# Fitting a nanobody to a fimbrin calponin-homology domain

The surface this nanobody covers is mostly helical, with lysine and arginine side chains beside a patch of aliphatic and aromatic ones. It belongs to a calponin-homology domain of Schizosaccharomyces pombe fimbrin, an actin-bundling protein.

Target: LPPEKILLRWFNYHLKAANWPRTVSNFSKDVSDGENYTVLLNQLAPELCSRAPLQTTDVLQRAEQVLQNAEKLDCRKYLTPTAMVAGNPKLNLAFVAHLFNTHP

Starting nanobody: AVQLQASGGGFVQPGGSLRLSCAASGFFFGIYDMGWFRQAPGKEREFVSSIDWLDGKTNYADSVKGRFTISRDNSKNTVYLQMNSLRAEDTATYYCAKDSLSGRPGDFDYWGQGTQVTVSS

Structure prediction before any mutation:
């Protein structure tokens, strides 16, 4: 697994490249609402992963939409919508590590 | 594999200028601090300059402040060292280096082939 420090820097690199005003400093609270993931996936694959989940107000529904975007990259692994919203740090970390290893 | 390829060295008279380049591959360049070190024959490798990955803040050894400028271009995976007002004591092999992320501040863990800078009077 890549060190958490690398994954946080990488996540924020893409958020900054998107001119997104939020940053992530953890893989629990900071990713649980699905907004940062939506922007990250859009940066990794703009043709496949739209920002449409940002328009969904229900966080559990947004989390499902985020993982549907990840599925388009064959990256729907380790993380469920409930684990994302709960801020489960181990499962969110594993998901981000997989994205980094396959779509840096 | 991590590769750092420094180039741009050569022979120059005192007071002259050189620009060094370091092409990087094998890692995600844009999230690492980068730096330059140098080593003269019979001496230990010494820090020259570094540049932060996030905000581009630069640091310089006292011996080169005001004469050398580090910069980076993340789109080209390249770090540069502009060396002005060169002196005989700047003669050395120059190496670029990548941040180790080991948790030790300013700890660089990789440097590649160096490029020779010779300032002759």
């Amino acid at each position: 697994l890549p060190p958490e420090k690398i994954l946080l820097r990488w996540f924020n690199y893409h958020l900054k490249a998107a001119n997104w005003p939020r940053t992530v400093s953890n893989f629990s609270k900071d990713v649980s609402d699905g907004e940062n993931y939506t922007v990250l996936l859009n940066q990794l694959a703009p043709e496949l992963c739209s920002r449409a989940p940002l328009q969904t107000t229900d966080v559990l529904q947004r989390a499902e939409q985020v993982l549907q975007n990840a599925e388009k990259l064959d990256c729907r692994k380790y993380l469920t919508p409930t684990a994302m919203v709960a801020g489960n740090p181990k499962l969110n970390l594993a998901f981000v590590a997989h994205l980094f290893n396959t779509h840096p | 594999a991590v590769q750092l390829q420094a180039s741009g060295g050569g022979f120059v008279q005192p007071g002259g200028s050189l620009r060094l380049s370091c092409a990087a591959s094998g890692f995600f360049f844009g999230i690492y601090d980068m730096g330059w070190f140098r080593q003269a024959p019979g001496k230990e490798r010494e820090f020259v300059s570094s540049i932060d990955w996030l905000d581009g803040k630069t640091n310089y050894a006292d011996s080169v402040k005001g004469r050398f400028t580090i910069s980076r271009d993340n789109s080209k995976n390249t770090v540069y060292l502009q060396m002005n007002s060169l002196r005989a004591e700047d003669t050395a092999t120059y190496y670029c280096a990548k941040d180790s992320l080991s948790g030790r501040p300013g700890d660089f863990d990789y440097w590649g082939q160096g490029t020779q800078v010779t300032v002759s009077s």

All structures and binding changes here are computed, and none has been checked by experiment. Numbering runs sequentially along each chain, without an antibody scheme. Each step makes substitutions in the best binder so far, called the reference.

## Step 1: Phe28Ile

Binder Phe28, in CDR1, rests against target Trp10, Tyr13 and Pro104. Phe28Ile is predicted to leave binding much weaker. The variant cannot be placed reliably, perhaps because this design needs the ring's broad surface.

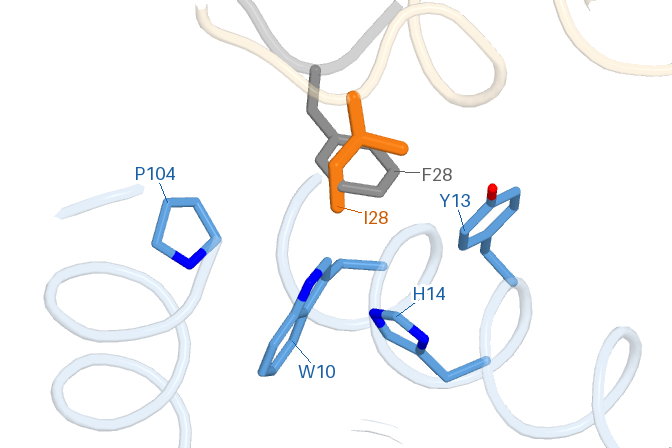
Phe28Ile (old side chain gray, new orange) beside target Trp10, Tyr13, His14 and Pro104 (blue). Each close-up shows one of several predicted models, with close polar atoms joined by dashes; the text goes by what most predictions agree on, which may be fewer bonds.

## Step 2: Trp53Glu

In CDR2, Trp53 lies against target Arg9. With Trp53Glu on the binder, predicted affinity falls below the reference. No dependable pose emerges, so an opposite charge apparently cannot replace the ring's packing here.

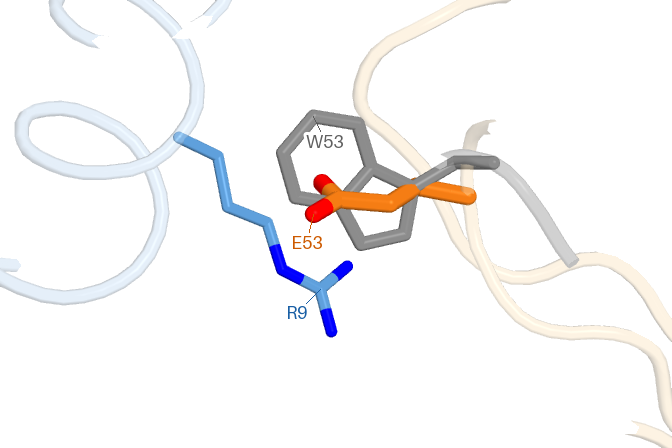
Trp53Glu beside target Arg9.

## Step 3: Phe28Ile, Trp53Tyr and Asp109Glu

Let's talk about replacing both aromatics, through Phe28Ile and Trp53Tyr, along with Asp109Glu at a CDR3 position without steady target contact. The combination helps predicted binding and becomes the reference.

Ile28 meets target Phe100, Tyr53 keeps the Arg9 contact, and Glu109 stays unengaged. Binder Asp33 gains a salt bridge to target Arg9, binder Leu54 settles against target Asn12 and Lys16, and binder Ile31 leaves target Ile6. Since Phe28Ile fares badly alone, its effect seems to depend on its company.

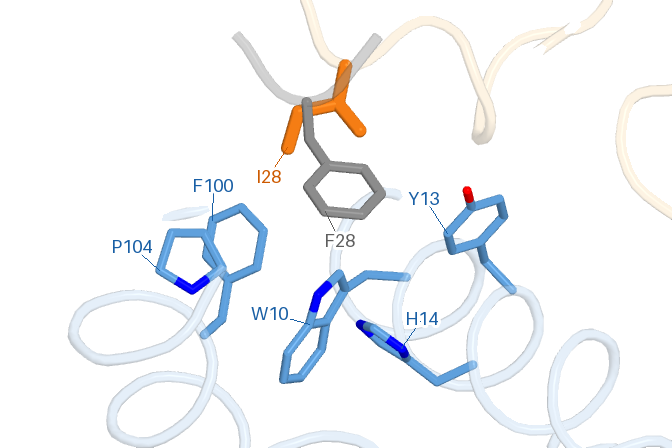
Phe28Ile among target Trp10, Tyr13, His14, Phe100 and Pro104.

## Step 4: Asp99Glu

Asp99, in CDR3, forms a salt bridge with target Arg9. Asp99Glu is expected to leave binding about as tight, and the reference stays. The bridge survives, suggesting room for either length of acid.

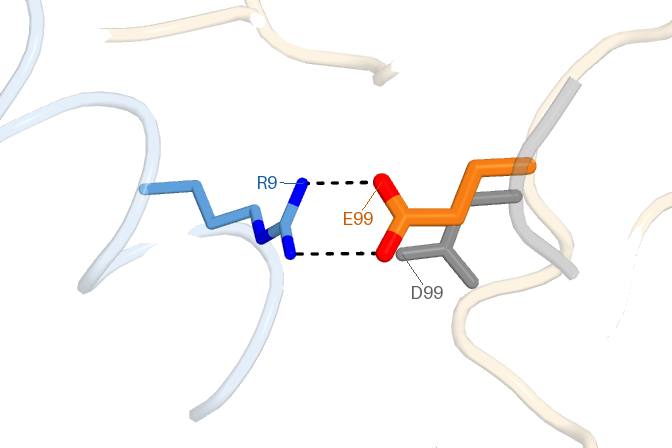
Asp99Glu beside target Arg9.

## Step 5: Tyr53Trp

Binder Tyr53 leans on target Arg9. With Tyr53Trp, computed affinity drops sharply, and no reliable pose is found. This reversal suggests that tyrosine matters to the gain in step 3, possibly because the larger ring fits poorly once Ile28 is present.

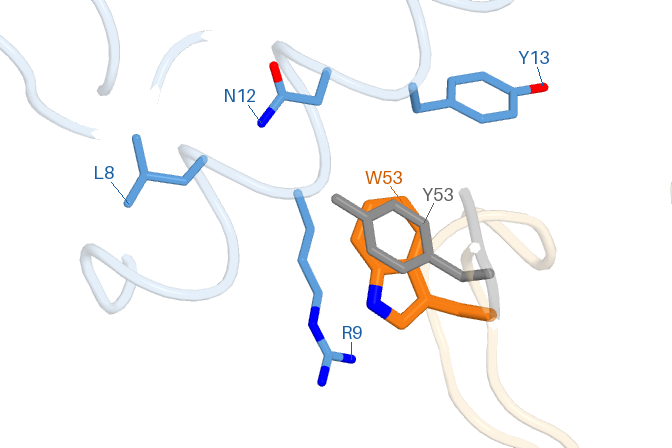
Tyr53Trp near target Leu8, Arg9, Asn12 and Tyr13.

## Step 6: Asp33Trp and Asp99Gln

Consider Asp33Trp in CDR1 and Asp99Gln in CDR3, which replace two acids paired with target Arg9. Together they badly hurt predicted binding, and the pose becomes uncertain. Lost charge pairing is a plausible cause, though tryptophan's bulk could also contribute.

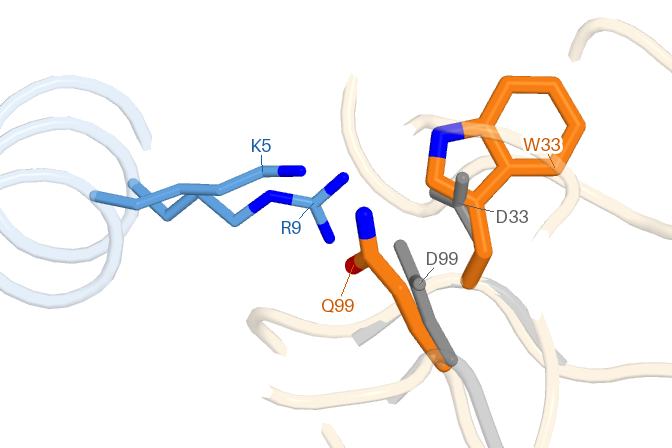
Asp33Trp and Asp99Gln, laid onto the earlier design's pose, near target Lys5 and Arg9.

## Step 7: Tyr53Glu and Pro105Glu

Tyr53 contacts target Arg9, while Pro105 in CDR3 has no steady partner. Tyr53Glu with Pro105Glu is predicted to tighten binding, and both carry forward.

The pose shifts. Glu53 both lies against Arg9 and forms a salt bridge with it, while Glu105 makes no lasting contact. Binder Ile28 trades target Phe100 for Tyr13, binder Tyr32 reaches target Ile6, and binder Asp33 adds a bridge to target Lys5. Binder Leu54 loses its packing on target Asn12 and Lys16.

Better charge pairing probably contributes, although neither substitution is isolated. Glutamate at 53 loses in step 2, so its value appears to depend on the surrounding sequence.

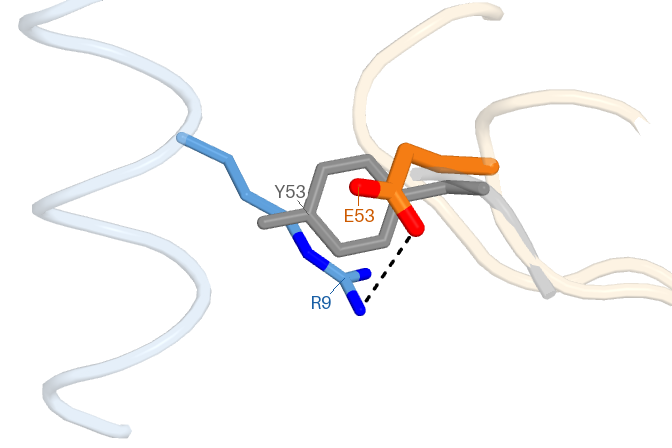
Tyr53Glu beside target Arg9, with the old binder laid onto the new pose.

## Step 8: Ile28His and Asp33Trp

Binder Ile28 touches target Tyr13 and Pro104, and binder Asp33 bridges target Lys5 and Arg9. With Ile28His and Asp33Trp, modelled affinity falls far below the reference. There is no trustworthy pose. Removing two salt bridges or putting a polar ring on a hydrophobic patch could each explain it.

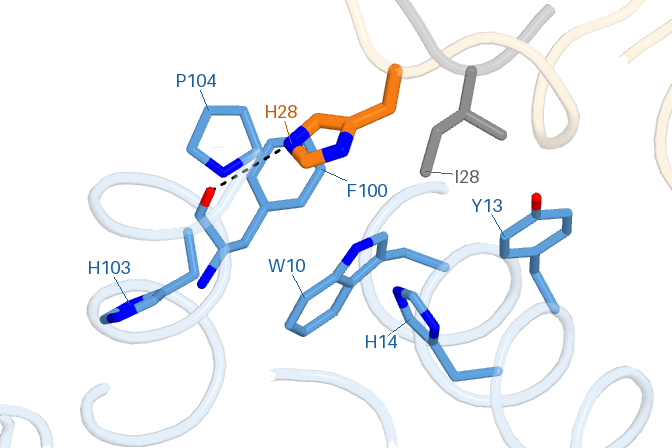
Ile28His among target Trp10, Tyr13, Phe100 and Pro104.

## Step 9: Glu53Trp and Gly103Trp

Take Glu53Trp, which replaces a partner of target Arg9, with Gly103Trp, where CDR3 grazes target Pro3. The pair greatly harms predicted binding and leaves the placement unresolved. The lost charge may matter, as may crowding from two large rings.

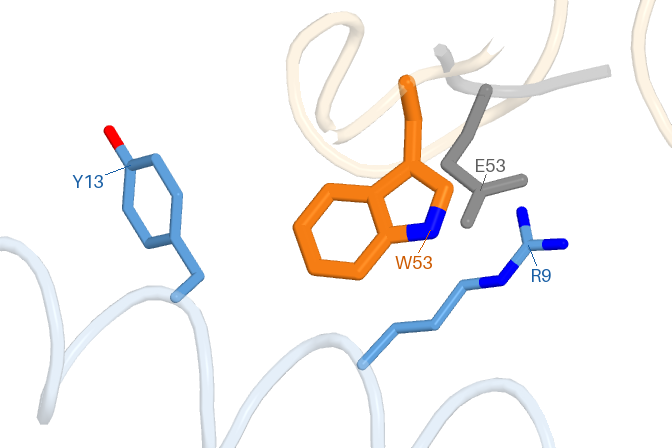
Glu53Trp near target Arg9 and Tyr13.

## Step 10: Glu53Trp, Gly106Asp and Glu109Asp

Glu53 pairs with target Arg9, whereas CDR3's Gly106 and Glu109 lack steady contacts. Glu53Trp, Gly106Asp and Glu109Asp are expected to leave binding much looser. Again no pose is convincing. The substitution shared with step 9 casts suspicion on Trp53 without clearing the others.

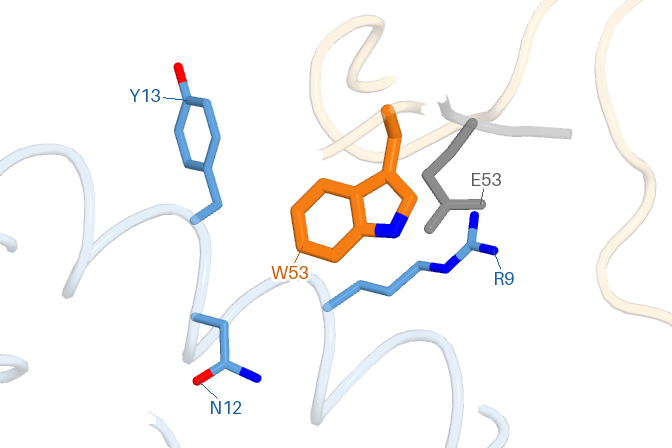
Glu53Trp near target Arg9, Asn12 and Tyr13.

## Step 11: Glu53Ile and Lys57Glu

Within CDR2, Glu53 engages target Arg9 and Lys57 has no regular partner. With Glu53Ile and Lys57Glu, predicted affinity decreases steeply. The binder finds no clear placement, suggesting that a nearby acid cannot stand in for the one at 53.

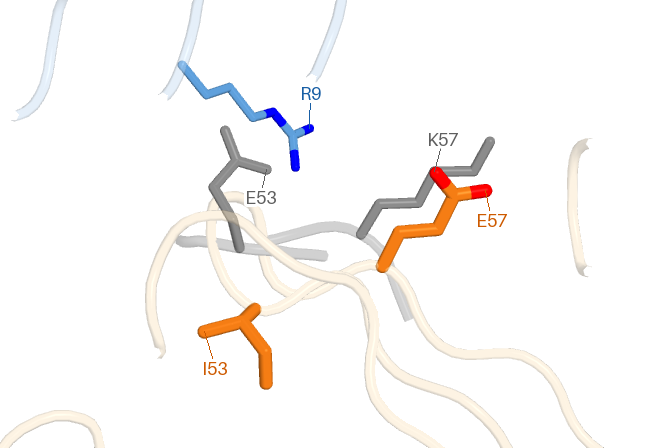
Glu53Ile and Lys57Glu with target Arg9.

## Step 12: Leu101Tyr

Let's look at Leu101Tyr, where the CDR3 leucine nestles against target Pro3 and Ile6. It severely hurts computed binding. Tyrosine contacts target Pro2 and Phe100 instead, so the longer, rigid side chain probably cannot sit where leucine does.

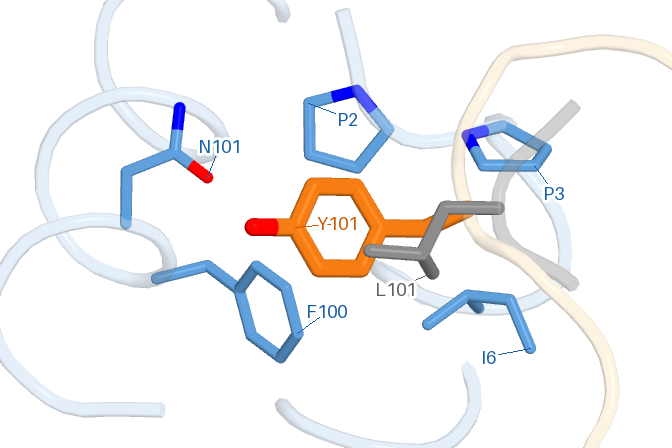
Leu101Tyr among target Pro2, Pro3, Ile6 and Phe100.

## Step 13: Tyr32Glu and Leu101Ile

Binder Tyr32, in CDR1, and Leu101 both cover target Ile6, with the leucine also touching target Pro3. Tyr32Glu plus Leu101Ile is predicted to leave binding far weaker. No pose is dependable. A charge beside Ile6 or altered branching at 101 might disrupt this hydrophobic cluster.

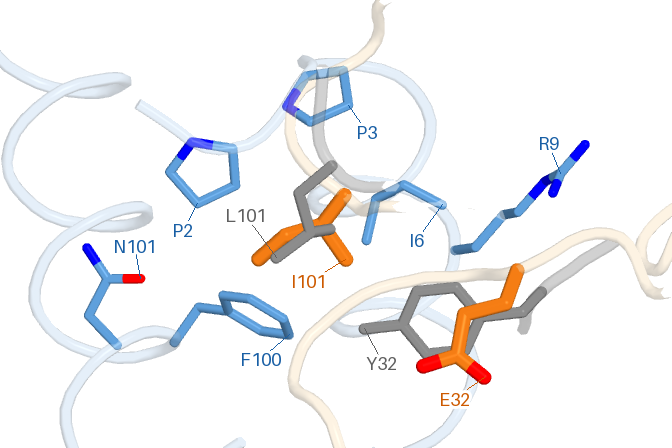
Tyr32Glu and Leu101Ile, laid onto the earlier design's pose, near target Pro3, Ile6, Arg9 and Phe100.

## Step 14: Asp55Gly

Asp55, in CDR2, has no steady target contact. With Asp55Gly, predicted affinity rises, making this the new reference. Glycine has no steady contact either, so contacts don't explain the gain. It might ease a turn or reduce repulsion near binder Glu53.

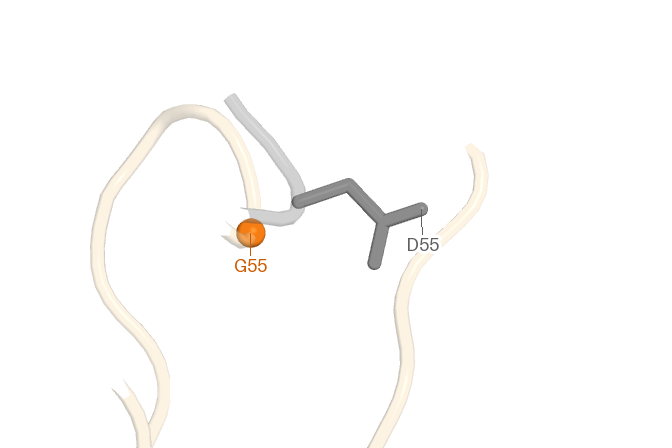
Asp55Gly, with no target residue close enough to draw.

## Step 15: Asp99Asn and Leu101Trp

Now for Asp99Asn and Leu101Trp. In this reference, Asp99 pairs with target Lys5, and Leu101 touches target Pro3, Ile6 and Phe100. The substitutions greatly hurt predicted binding.

Asn99 loses the bridge, while Trp101 keeps leucine's partners and adds target Pro2. The wider contact may fail to repay the lost charge, or the large ring may itself fit poorly.

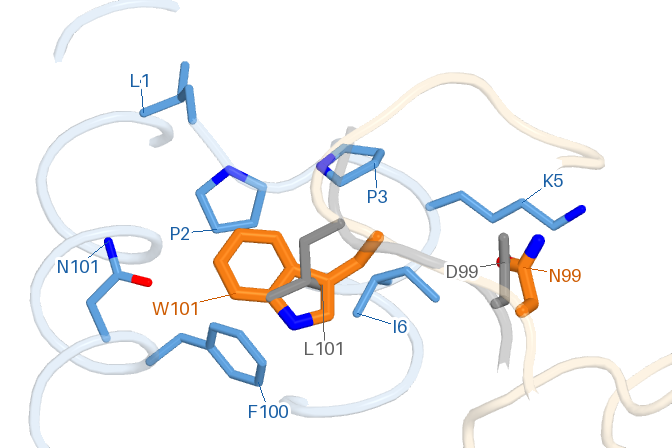
Asp99Asn and Leu101Trp near target Pro2, Pro3, Lys5, Ile6 and Phe100.

## Step 16: Glu53Asp

Binder Glu53 offers target Arg9 both packing and a salt bridge. Glu53Asp is expected to leave binding roughly unchanged, and the reference keeps glutamate. Aspartate retains both interactions, suggesting that charge matters more than length in this pose.

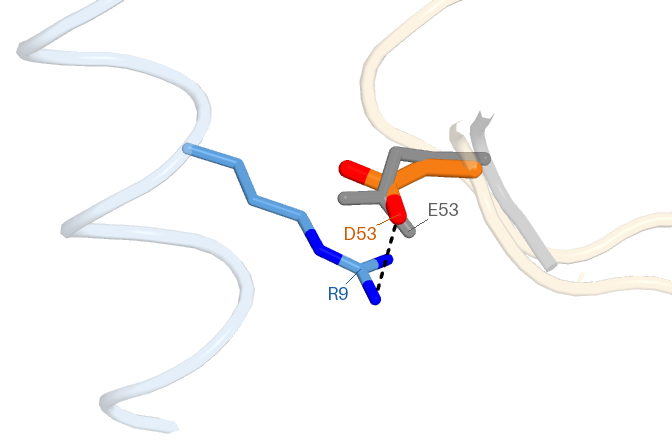
Glu53Asp beside target Arg9.

## Step 17: Glu53Ile, Gly55Leu and Lys57Glu

Of these CDR2 residues, only Glu53 steadily contacts the target, at Arg9. With Glu53Ile, Gly55Leu and Lys57Glu, computed affinity is far below the reference.

Ile53 and Glu57 have no steady partners. Leu55 brushes Arg9 and binder Leu54 now rests against it, but this nonpolar contact seems a poor replacement for the salt bridge. Losing the glycine may also cost something.

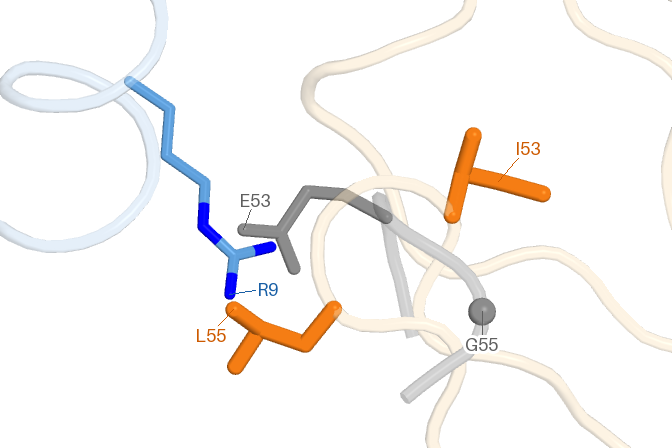
Glu53Ile and Gly55Leu beside target Arg9.

## The resulting design and what this target wants

The best design comes from step 14 and carries Phe28Ile, Trp53Glu, Asp55Gly, Pro105Glu and Asp109Glu relative to the start. It is predicted to bind much better than the starting nanobody, with moderate confidence in the modelled interface.

Final nanobody: AVQLQASGGGFVQPGGSLRLSCAASGFIFGIYDMGWFRQAPGKEREFVSSIDELGGKTNYADSVKGRFTISRDNSKNTVYLQMNSLRAEDTATYYCAKDSLSGREGDFEYWGQGTQVTVSS

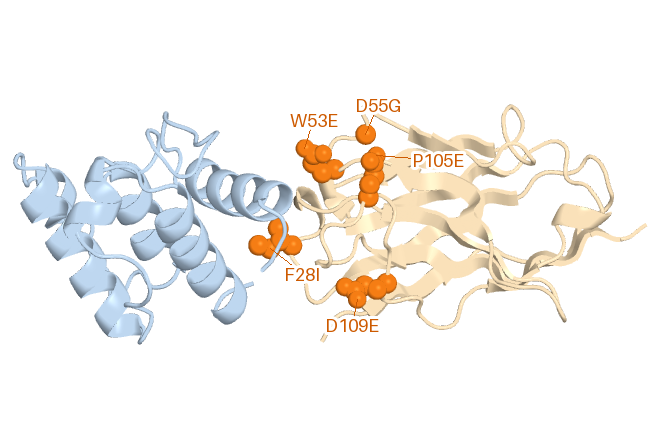
The final complex, with the target pale blue, the binder pale orange and side chains that differ from the start as orange spheres.

The predictions favor acids around the target's Lys5 and Arg9. Binder Asp33 bridges both, Asp99 takes the lysine and Glu53 takes the arginine. Either acid length is tolerated where tried at 53 and 99, although glutamate at 53 succeeds only alongside other substitutions.

They also favor close hydrophobic packing. Binder Leu101 covers target Pro3, Ile6 and Phe100, binder Tyr32 covers target Ile6, and binder Ile28 meets target Tyr13. Binder Ile31, never varied, lies against target Arg9, Trp10 and Tyr13 and makes a backbone hydrogen bond to the arginine. Away from the contacts, glycine is preferred to aspartate at binder position 55.

In the final pose, the predictions argue against aromatic bulk at binder position 101 and against combinations that remove the acids at 33, 53 or 99.